# Mutating a nanobody against a bacterial ferredoxin domain

The target is a bacterial protein containing a (2Fe-2S) ferredoxin domain.

Target sequence: MTNDELKQIAESVGIPKAQRHIFLCCDESKAKCCSPETSREAWEYLKARLDELGLVGAGAILRSKSFCLRICAGGPIAVVYPEGAWYHSCTPPVLERIIQEHLRHGTLVREFLFAVRPLQPQPPEDACEIGGSKPPEGFTEPIK

Starting nanobody (VHH): EVQLVESGGGLVQAGGSLRLSCVASGINAKLDNAAWYRQPPGNERDWVATIVKKQTEYADSVKGRFTVSRDNAKNTLYLQMNSLEPEDTATYYCWDFDNNIWGQGTLVTVSS

Here is the predicted structure of the unmutated complex.
């Protein structure tokens, strides 16, 4: 398997054009955030709907089934990047709103949103204070 | 090609009821996956309810008062609204998720 063969695979699944990536908690081994059946139903709905709407591959949306996302209640739990938007209660009706409003149009689904944390560094409010804590090197520079 | 038309809006007193309809027409018109939204005067559009297959979800502000249902034979989505409050005053829209189209809206006015 060469780098060029891997790049062709990445192109076929839409990695170079990806605009958003949804991770959905589907931990069938432990029922911490919700029942395993509820998690499996949510994942199957998400996978099927993104395919039906043409949003995977050339459609610029990546999806991943994840084990525990460390939120042990209120599941199914999802997070969408790059916004870092965390959603609770991600049953099929909620996932459809996330697909249509957030994944397609960039509008956060506020009724089910419980946290927002982009992973890009932000300028810290106290980074310029004399004697204050400064972030580690690299937190204030964009990741290229 | 697919069009959505909402109807059933009007003026109603607080505590009253209305049933809204959203009819899909055109080739391949369906309402398998759809939602109701509303836009109060001077405000942004708010989510009301979603139906996907047999599963529904409602905004907290309408739970217990509103019920969404679908008649597949008529390609029609319904919103039964009970115990209406003045805060329910809005233009109500349906959104067909599969065709990514909205209706033109129907106005509901709830008076005190």
């Amino acid at each position: 398997m060469t780098n060029d063969e891997l790049k062709q695979i990445a192109e076929s699944v839409g990695i170079p054009k990806a605009q958003r990536h949804i991770f959905l908690c589907c931990d069938e081994s432990k029922a911490k955030c919700c029942s395993p059946e509820t998690s499996r139903e949510a994942w199957e709905y998400l996978k099927a709907r993104l395919d039906e709407l043409g949003l995977v591959g050339a459609g610029a949306i990546l999806r991943s089934k994840s084990f525990c996302l460390r939120i042990c209640a209120g599941g199914p739990i999802a997070v969408v990047y790059p916004e870092g938007a965390w959603y609770h209660s991600c049953t099929p009706p909620v996932l459809e709103r996330i697909i249509q409003e957030h994944l397609r149009h960039g509008t956060l689904v506020r009724e089910f949103l419980f946290a927002v944390r982009p992973l890009q560094p932000q300028p810290p409010e106290d980074a310029c204070e004399i004697g204050g804590s400064k972030p580690p090197e690299g937190f204030t520079e964009p990741i290229k | 090609e697919v069009q959505l038309v909402e109807s059933g809006g009007g003026l109603v007193q607080a505590g009253g009821s209305l049933r809204l309809s959203c009819v899909a027409s055109g080739i391949n018109a369906k309402l398998d996956n759809a939602a109701w939204y509303r836009q109060p005067p001077g405000n942004e559009r708010d989510w009301v309810a979603t139906i996907v297959k047999k599963q529904t979800e409602y905004a907290d502000s309408v739970k217990g008062r509103f019920t969404v249902s679908r008649d597949n034979a008529k390609n029609t989505l319904y919103l039964q609204m009970n115990s209406l409050e003045p805060e329910d005053t809005a233009t109500y829209y349906c959104w067909d998720f599969d065709n990514n189209i909205w209706g033109q809206g129907t106005l509901v006015t709830v008076s005190s």

The site is mostly helical, spanning target E41 to L53 and P92 to H105, with E111 and F112 in a loop. Both chains are numbered sequentially, without an antibody numbering scheme.

However plausible they look, the structures and binding effects here are computed, not measured. Every mutation is in the binder, and each variant is compared with the reference, the best design so far.

## 1. N33Y and F97Y

Binder N33 in CDR1 rests against target R49, and binder F97 in CDR3 against target E96 and Q100. What happens when both become tyrosine?

Prediction: The modelled interaction gets stronger, and this variant becomes the reference. Y33 reaches target Y45 and E96 as well as R49, while Y97 keeps the same partners. Binder Y37 stops packing on target E101, and binder W95 on target Q100. The wider reach of Y33 may help, but this pair cannot apportion the credit.

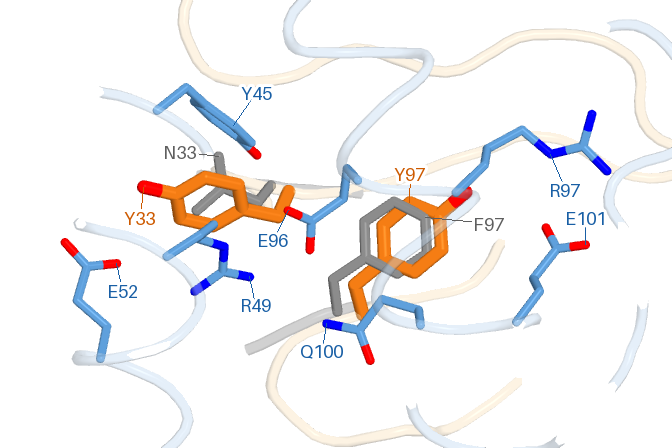
N33Y and F97Y near target Y45, R49, E96 and Q100, with old side chains gray, new ones orange and target residues blue. Only one of the repeated predictions is pictured each time, with dashes for its possible hydrogen bonds; the description keeps to bonds found in a majority of the models.

## 2. T50Y

Binder T50 in CDR2 lies against target P93. How does a tyrosine fare there?

Prediction: Binding is expected to be far weaker. No reliable pose emerges, so new contacts are unknown. The ring may need more room than P93 leaves.

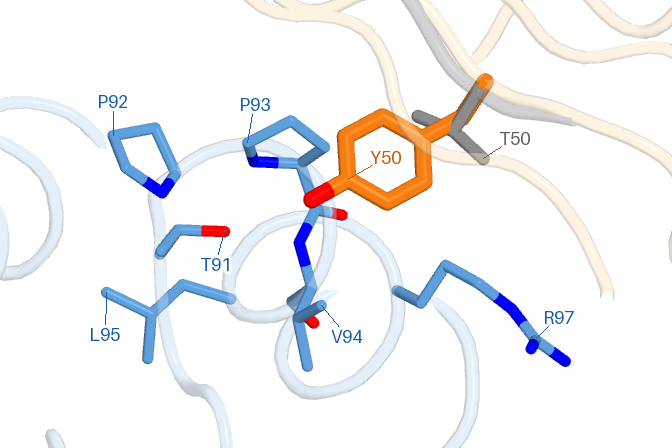
T50Y laid onto the reference pose, near target P93, V94 and R97.

## 3. T50F

What if the same threonine, beside target P93, becomes phenylalanine, a ring without the hydroxyl?

Prediction: This too is a much poorer predicted binder, with no dependable placement. That points to bulk, or the loss of threonine itself, more than to tyrosine's hydroxyl.

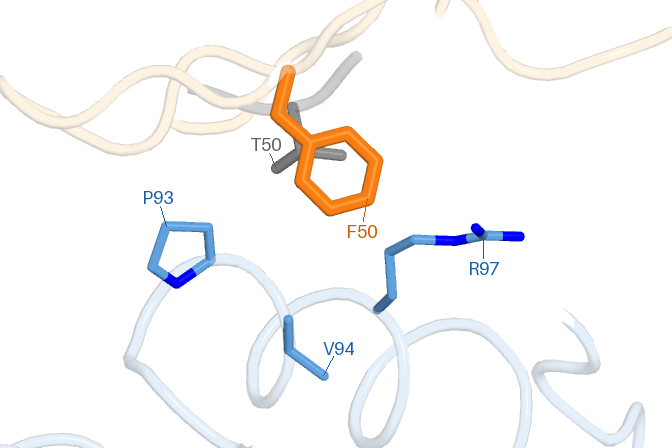
T50F beside target P93, V94 and R97.

## 4. Y33D and T50F

Binder Y33 covers target Y45, R49 and E96, and binder T50 meets target P93. What does aspartate at 33 do alongside phenylalanine at 50?

Prediction: The variant comes out far behind in the prediction, its pose uncertain. T50F alone already does this, so little can be learned about the aspartate.

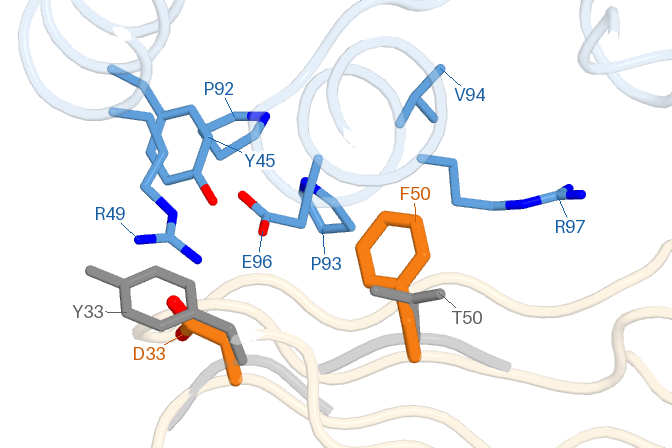
Y33D and T50F laid onto the reference pose, near target Y45, R49, P93 and E96.

## 5. T50H

Histidine offers a smaller, polar ring. Can it take over binder T50's contact with target P93?

Prediction: Predicted binding is much weaker, and the arrangement is unresolved. Three rings of differing polarity fare alike, suggesting a tight space.

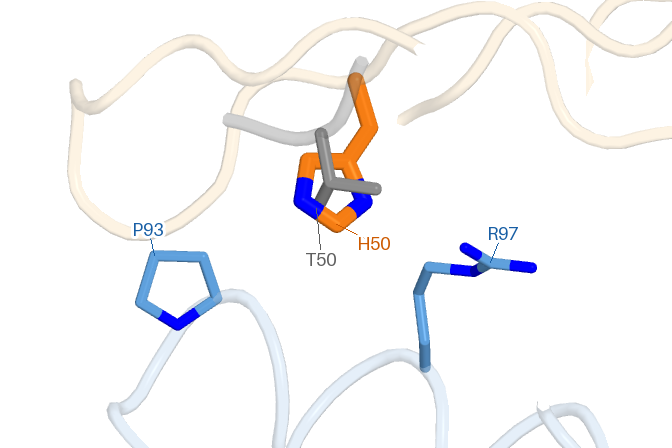
T50H next to target P93 and R97.

## 6. Y33D and V52R

Binder V52 in CDR2 sits among target Y45, P92, P93 and E96, and binder Y33 touches target Y45, R49 and E96. What follows from making both charged?

Prediction: The modelled interaction gets far weaker, with no trustworthy pose. Although the site offers opposite charges, both mutations remove packing surface around target Y45, and either could be responsible.

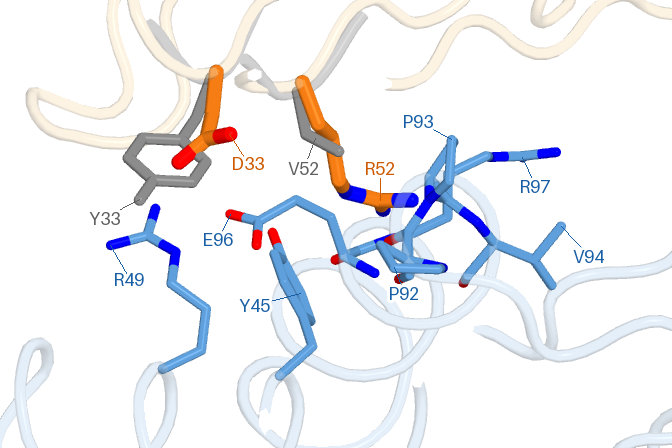
Y33D and V52R laid onto the reference pose, near target Y45, R49, P93 and E96.

## 7. V52F

How does a larger hydrophobic residue serve where binder V52 meets target Y45, P92, P93 and E96?

Prediction: It gives a far poorer predicted binder that cannot be placed with confidence. Valine probably fits a hollow too small for phenylalanine or arginine.

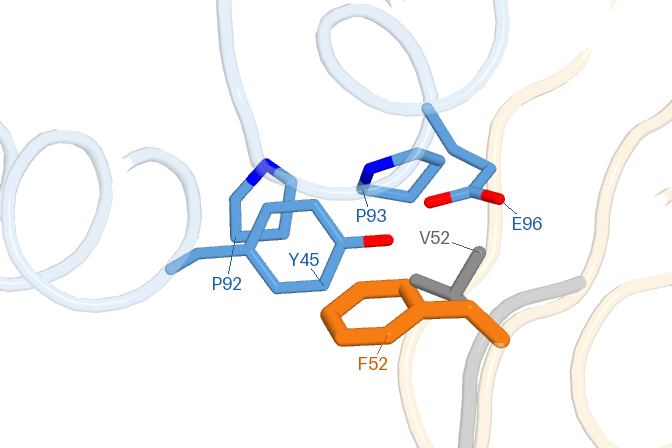
V52F among target Y45, P92, P93 and E96.

## 8. Y97E

Binder Y97 lies along target E96 and Q100. What is the effect of glutamate here?

Prediction: Predicted binding drops sharply, and no pose is convincing. Losing the ring and bringing negative charge near target E96 and E101 may both contribute.

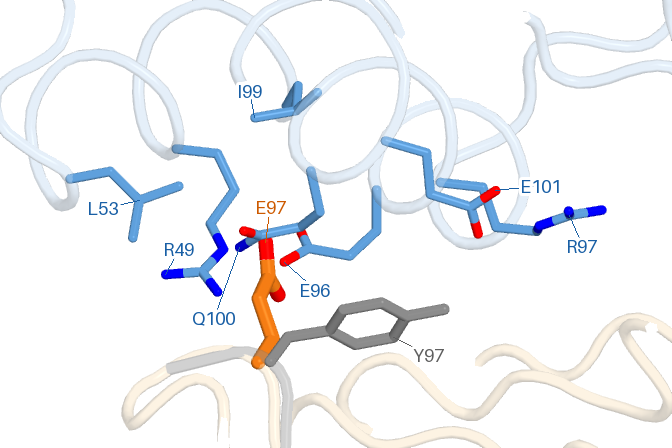
Y97E laid onto the reference pose, near target E96, Q100 and E101.

## 9. E57D and Y97E

Binder E57 in CDR2 contacts target P93, V94 and F112. What if it is shortened while glutamate replaces binder Y97 against target E96 and Q100?

Prediction: The pair falls far behind in the prediction, again without a settled pose. Y97E could account for that, leaving the effect of E57D unknown.

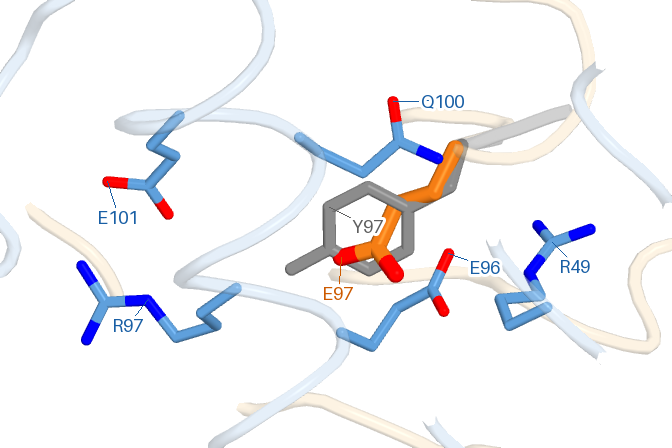
Y97E with target E96, R97, Q100 and E101.

## 10. W95Q

Binder W95 in CDR3 has no consistent target contact in the reference. Does changing it to glutamine matter?

Prediction: The variant is a better predicted binder and becomes the reference. Q95 makes no consistent contact either, so the contacts do not explain the gain.

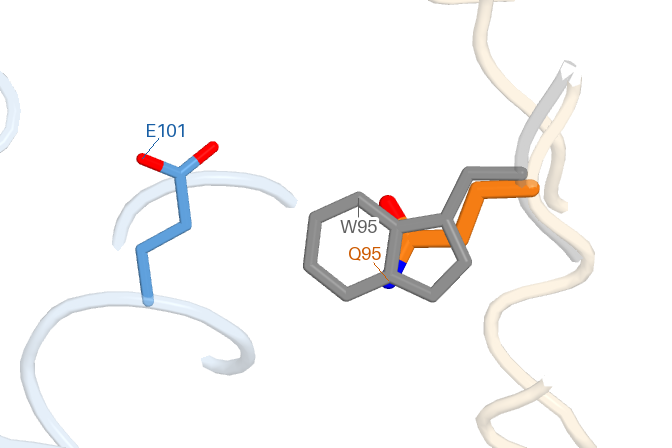
W95Q near target E101.

## 11. Q55V and T56D

In CDR2, binder Q55 hydrogen-bonds to target E41 and rests on P92 and P93, while binder T56 only grazes target P93. How do valine and aspartate compare?

Prediction: Predicted binding is weaker. V55 retains only P93, and D56 still just brushes it. The lost hydrogen bond and P92 contact are a likely cause, though T56D may contribute.

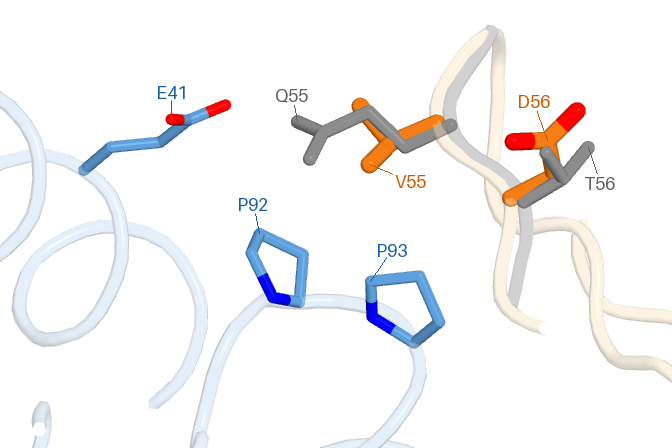
Q55V and T56D near target E41, P92 and P93.

## 12. Y33N and Y97W

Binder Y33 spans target Y45, R49 and E96, and binder Y97 meets target E96 and Q100. What comes of restoring asparagine at 33 and enlarging the ring at 97?

Prediction: The modelled interaction gets weaker. N33 touches only R49, while W97 keeps both partners. Reduced coverage at 33 may be the reason, but tryptophan's share is unknown.

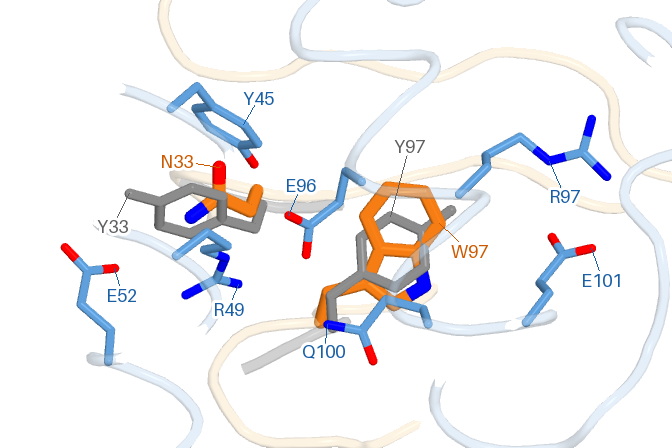
Y33N and Y97W near target Y45, R49, E96 and Q100.

## 13. Y97V

How does a small, uncharged valine do in place of binder Y97 against target E96 and Q100?

Prediction: It comes out behind in the prediction. V97 still touches both residues, and binder E57 picks up target V94. Valine presumably offers less surface than tyrosine, and it has no polar tip.

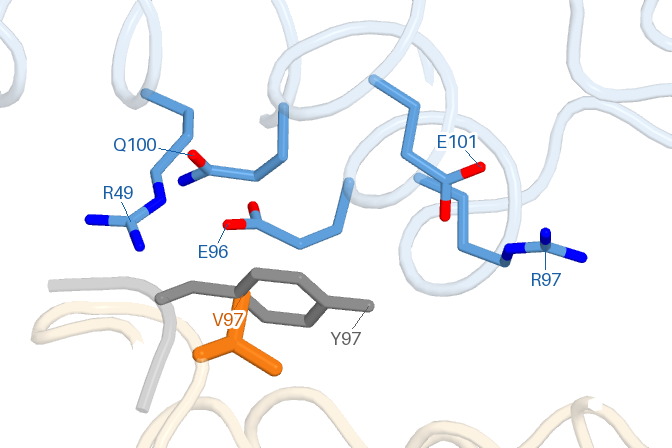
Y97V beside target E96 and Q100.

## 14. D98M and N100F

In CDR3, binder D98 forms a salt bridge with target R49, and binder N100 skims target H105. What if both turn hydrophobic?

Prediction: This is a much poorer predicted binder. F100 now packs against H105, but M98 hardly reaches R49. The lost salt bridge probably outweighs any added packing, although neither mutation is tested alone.

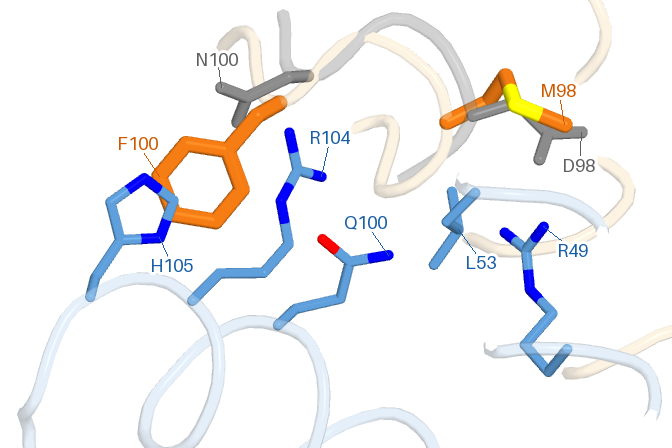
D98M and N100F near target R49, R104 and H105.

## 15. Y97F

Binder Y97 packs against target E96 and Q100. Does removing just its hydroxyl make a difference?

Prediction: Predicted binding is weaker, although F97 touches the same residues. This isolates a benefit of the hydroxyl, which may suit the polar surroundings, though no specific hydrogen bond is identified.

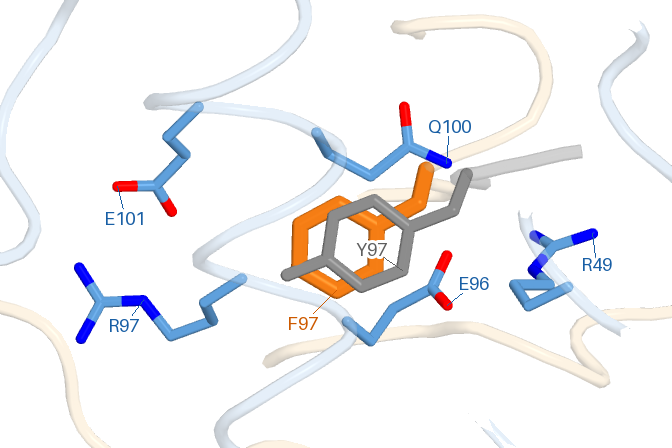
Y97F against target E96 and Q100.

## 16. Q55H and Y97R

Binder Q55 hydrogen-bonds to target E41 and touches P92 and P93, while binder Y97 lies on target E96 and Q100. How do histidine and arginine perform?

Prediction: The modelled interaction gets much weaker. H55 touches all three partners but loses the hydrogen bond. The new arginine leaves E96 and Q100 for a salt bridge with target E101, which also presses it against the like-charged target R97. Repulsion, lost packing and the missing hydrogen bond could each play a part.

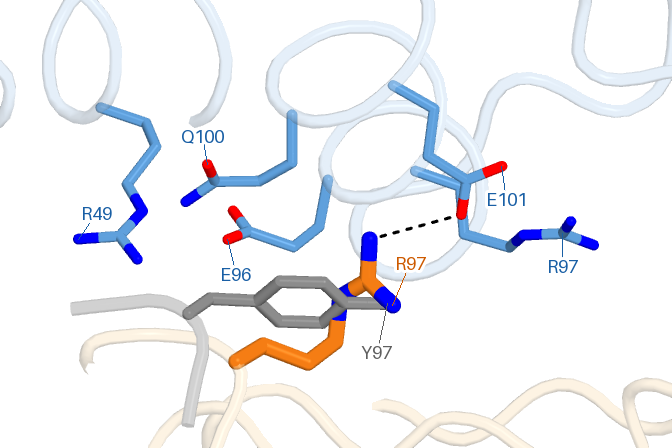
Y97R near target E96, R97, Q100 and E101.

## 17. D32N and N100D

Binder D32 in CDR1 has no lasting target contact, and binder N100 lightly touches target H105. What happens when the acid and amide trade places?

Prediction: The variant comes out ahead in the prediction and becomes the reference. N32 stays out of steady contact, while D100 brushes target R104 and H105. A negative charge may suit that basic patch, but the contacts are faint and neither mutation is isolated.

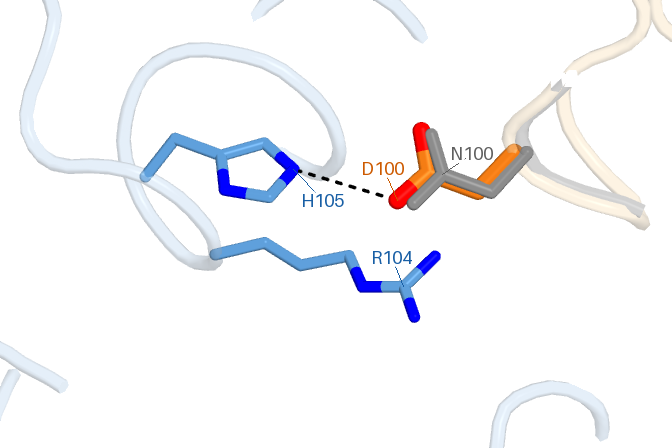
N100D near target R104 and H105.

## 18. Y33D

Binder Y33 packs on target Y45, R49 and E96. What does aspartate do there as the only mutation?

Prediction: Predicted binding is far weaker, with no credible pose. Aspartate could in principle pair with R49, but it gives up the broad ring and would likely sit near the acidic E96.

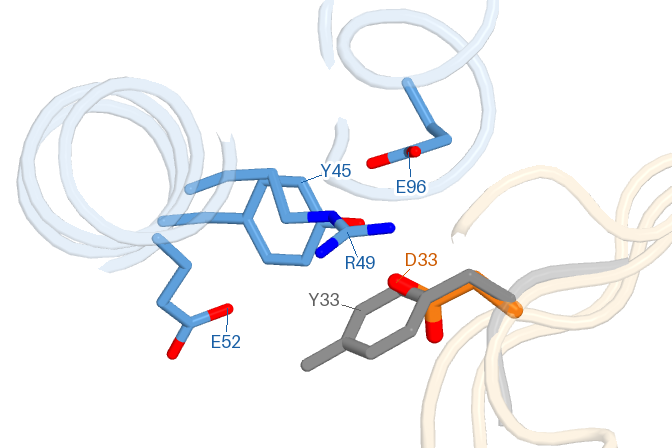
Y33D laid onto the reference pose, near target Y45, R49 and E96.

## The resulting design and what the target favors

Variant 17 is the best overall, carrying D32N, N33Y, W95Q, F97Y and N100D. It is a far better predicted binder than the start, and its interface is modelled with confidence.

Final sequence: EVQLVESGGGLVQAGGSLRLSCVASGINAKLNYAAWYRQPPGNERDWVATIVKKQTEYADSVKGRFTVSRDNAKNTLYLQMNSLEPEDTATYYCQDYDNDIWGQGTLVTVSS

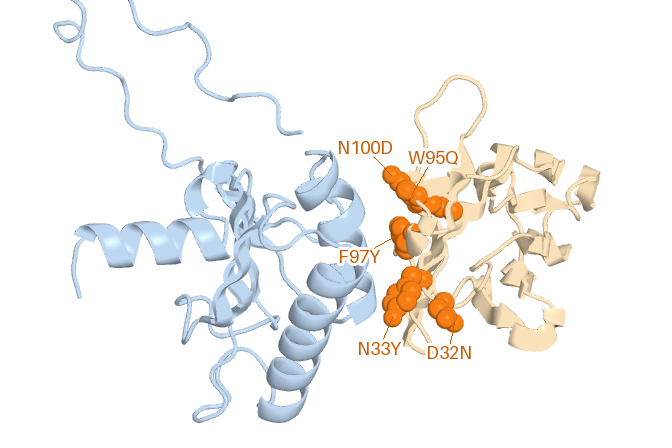
The final complex, with the target pale blue, the binder pale orange and side chains that differ from the start as orange spheres.

The predictions favor tyrosine at binder 33, across target Y45, R49 and E96, and at binder 97, against target E96 and Q100, where the hydroxyl adds to the ring's value. Around target P92 and P93, they favor compact side chains, binder T50 and V52.

They also support keeping binder Q55's hydrogen bond to target E41 and binder D98's salt bridge to target R49, though both are altered only in paired mutations. Glutamine is preferred to tryptophan at binder 95, and binder N32 and D100 help as a pair.

The rest of the interface is not tested separately: framework Y37 hydrogen-bonds to target E101, framework W47 packs on target R97, E111 and F112, and binder E57 rests on target P93 and F112.

The predictions argue against rings at binder 50, bulk at 52, and acids at 33 or 97. On this charged surface, a nearby opposite charge appears to be too little reason to give up a side chain that packs well.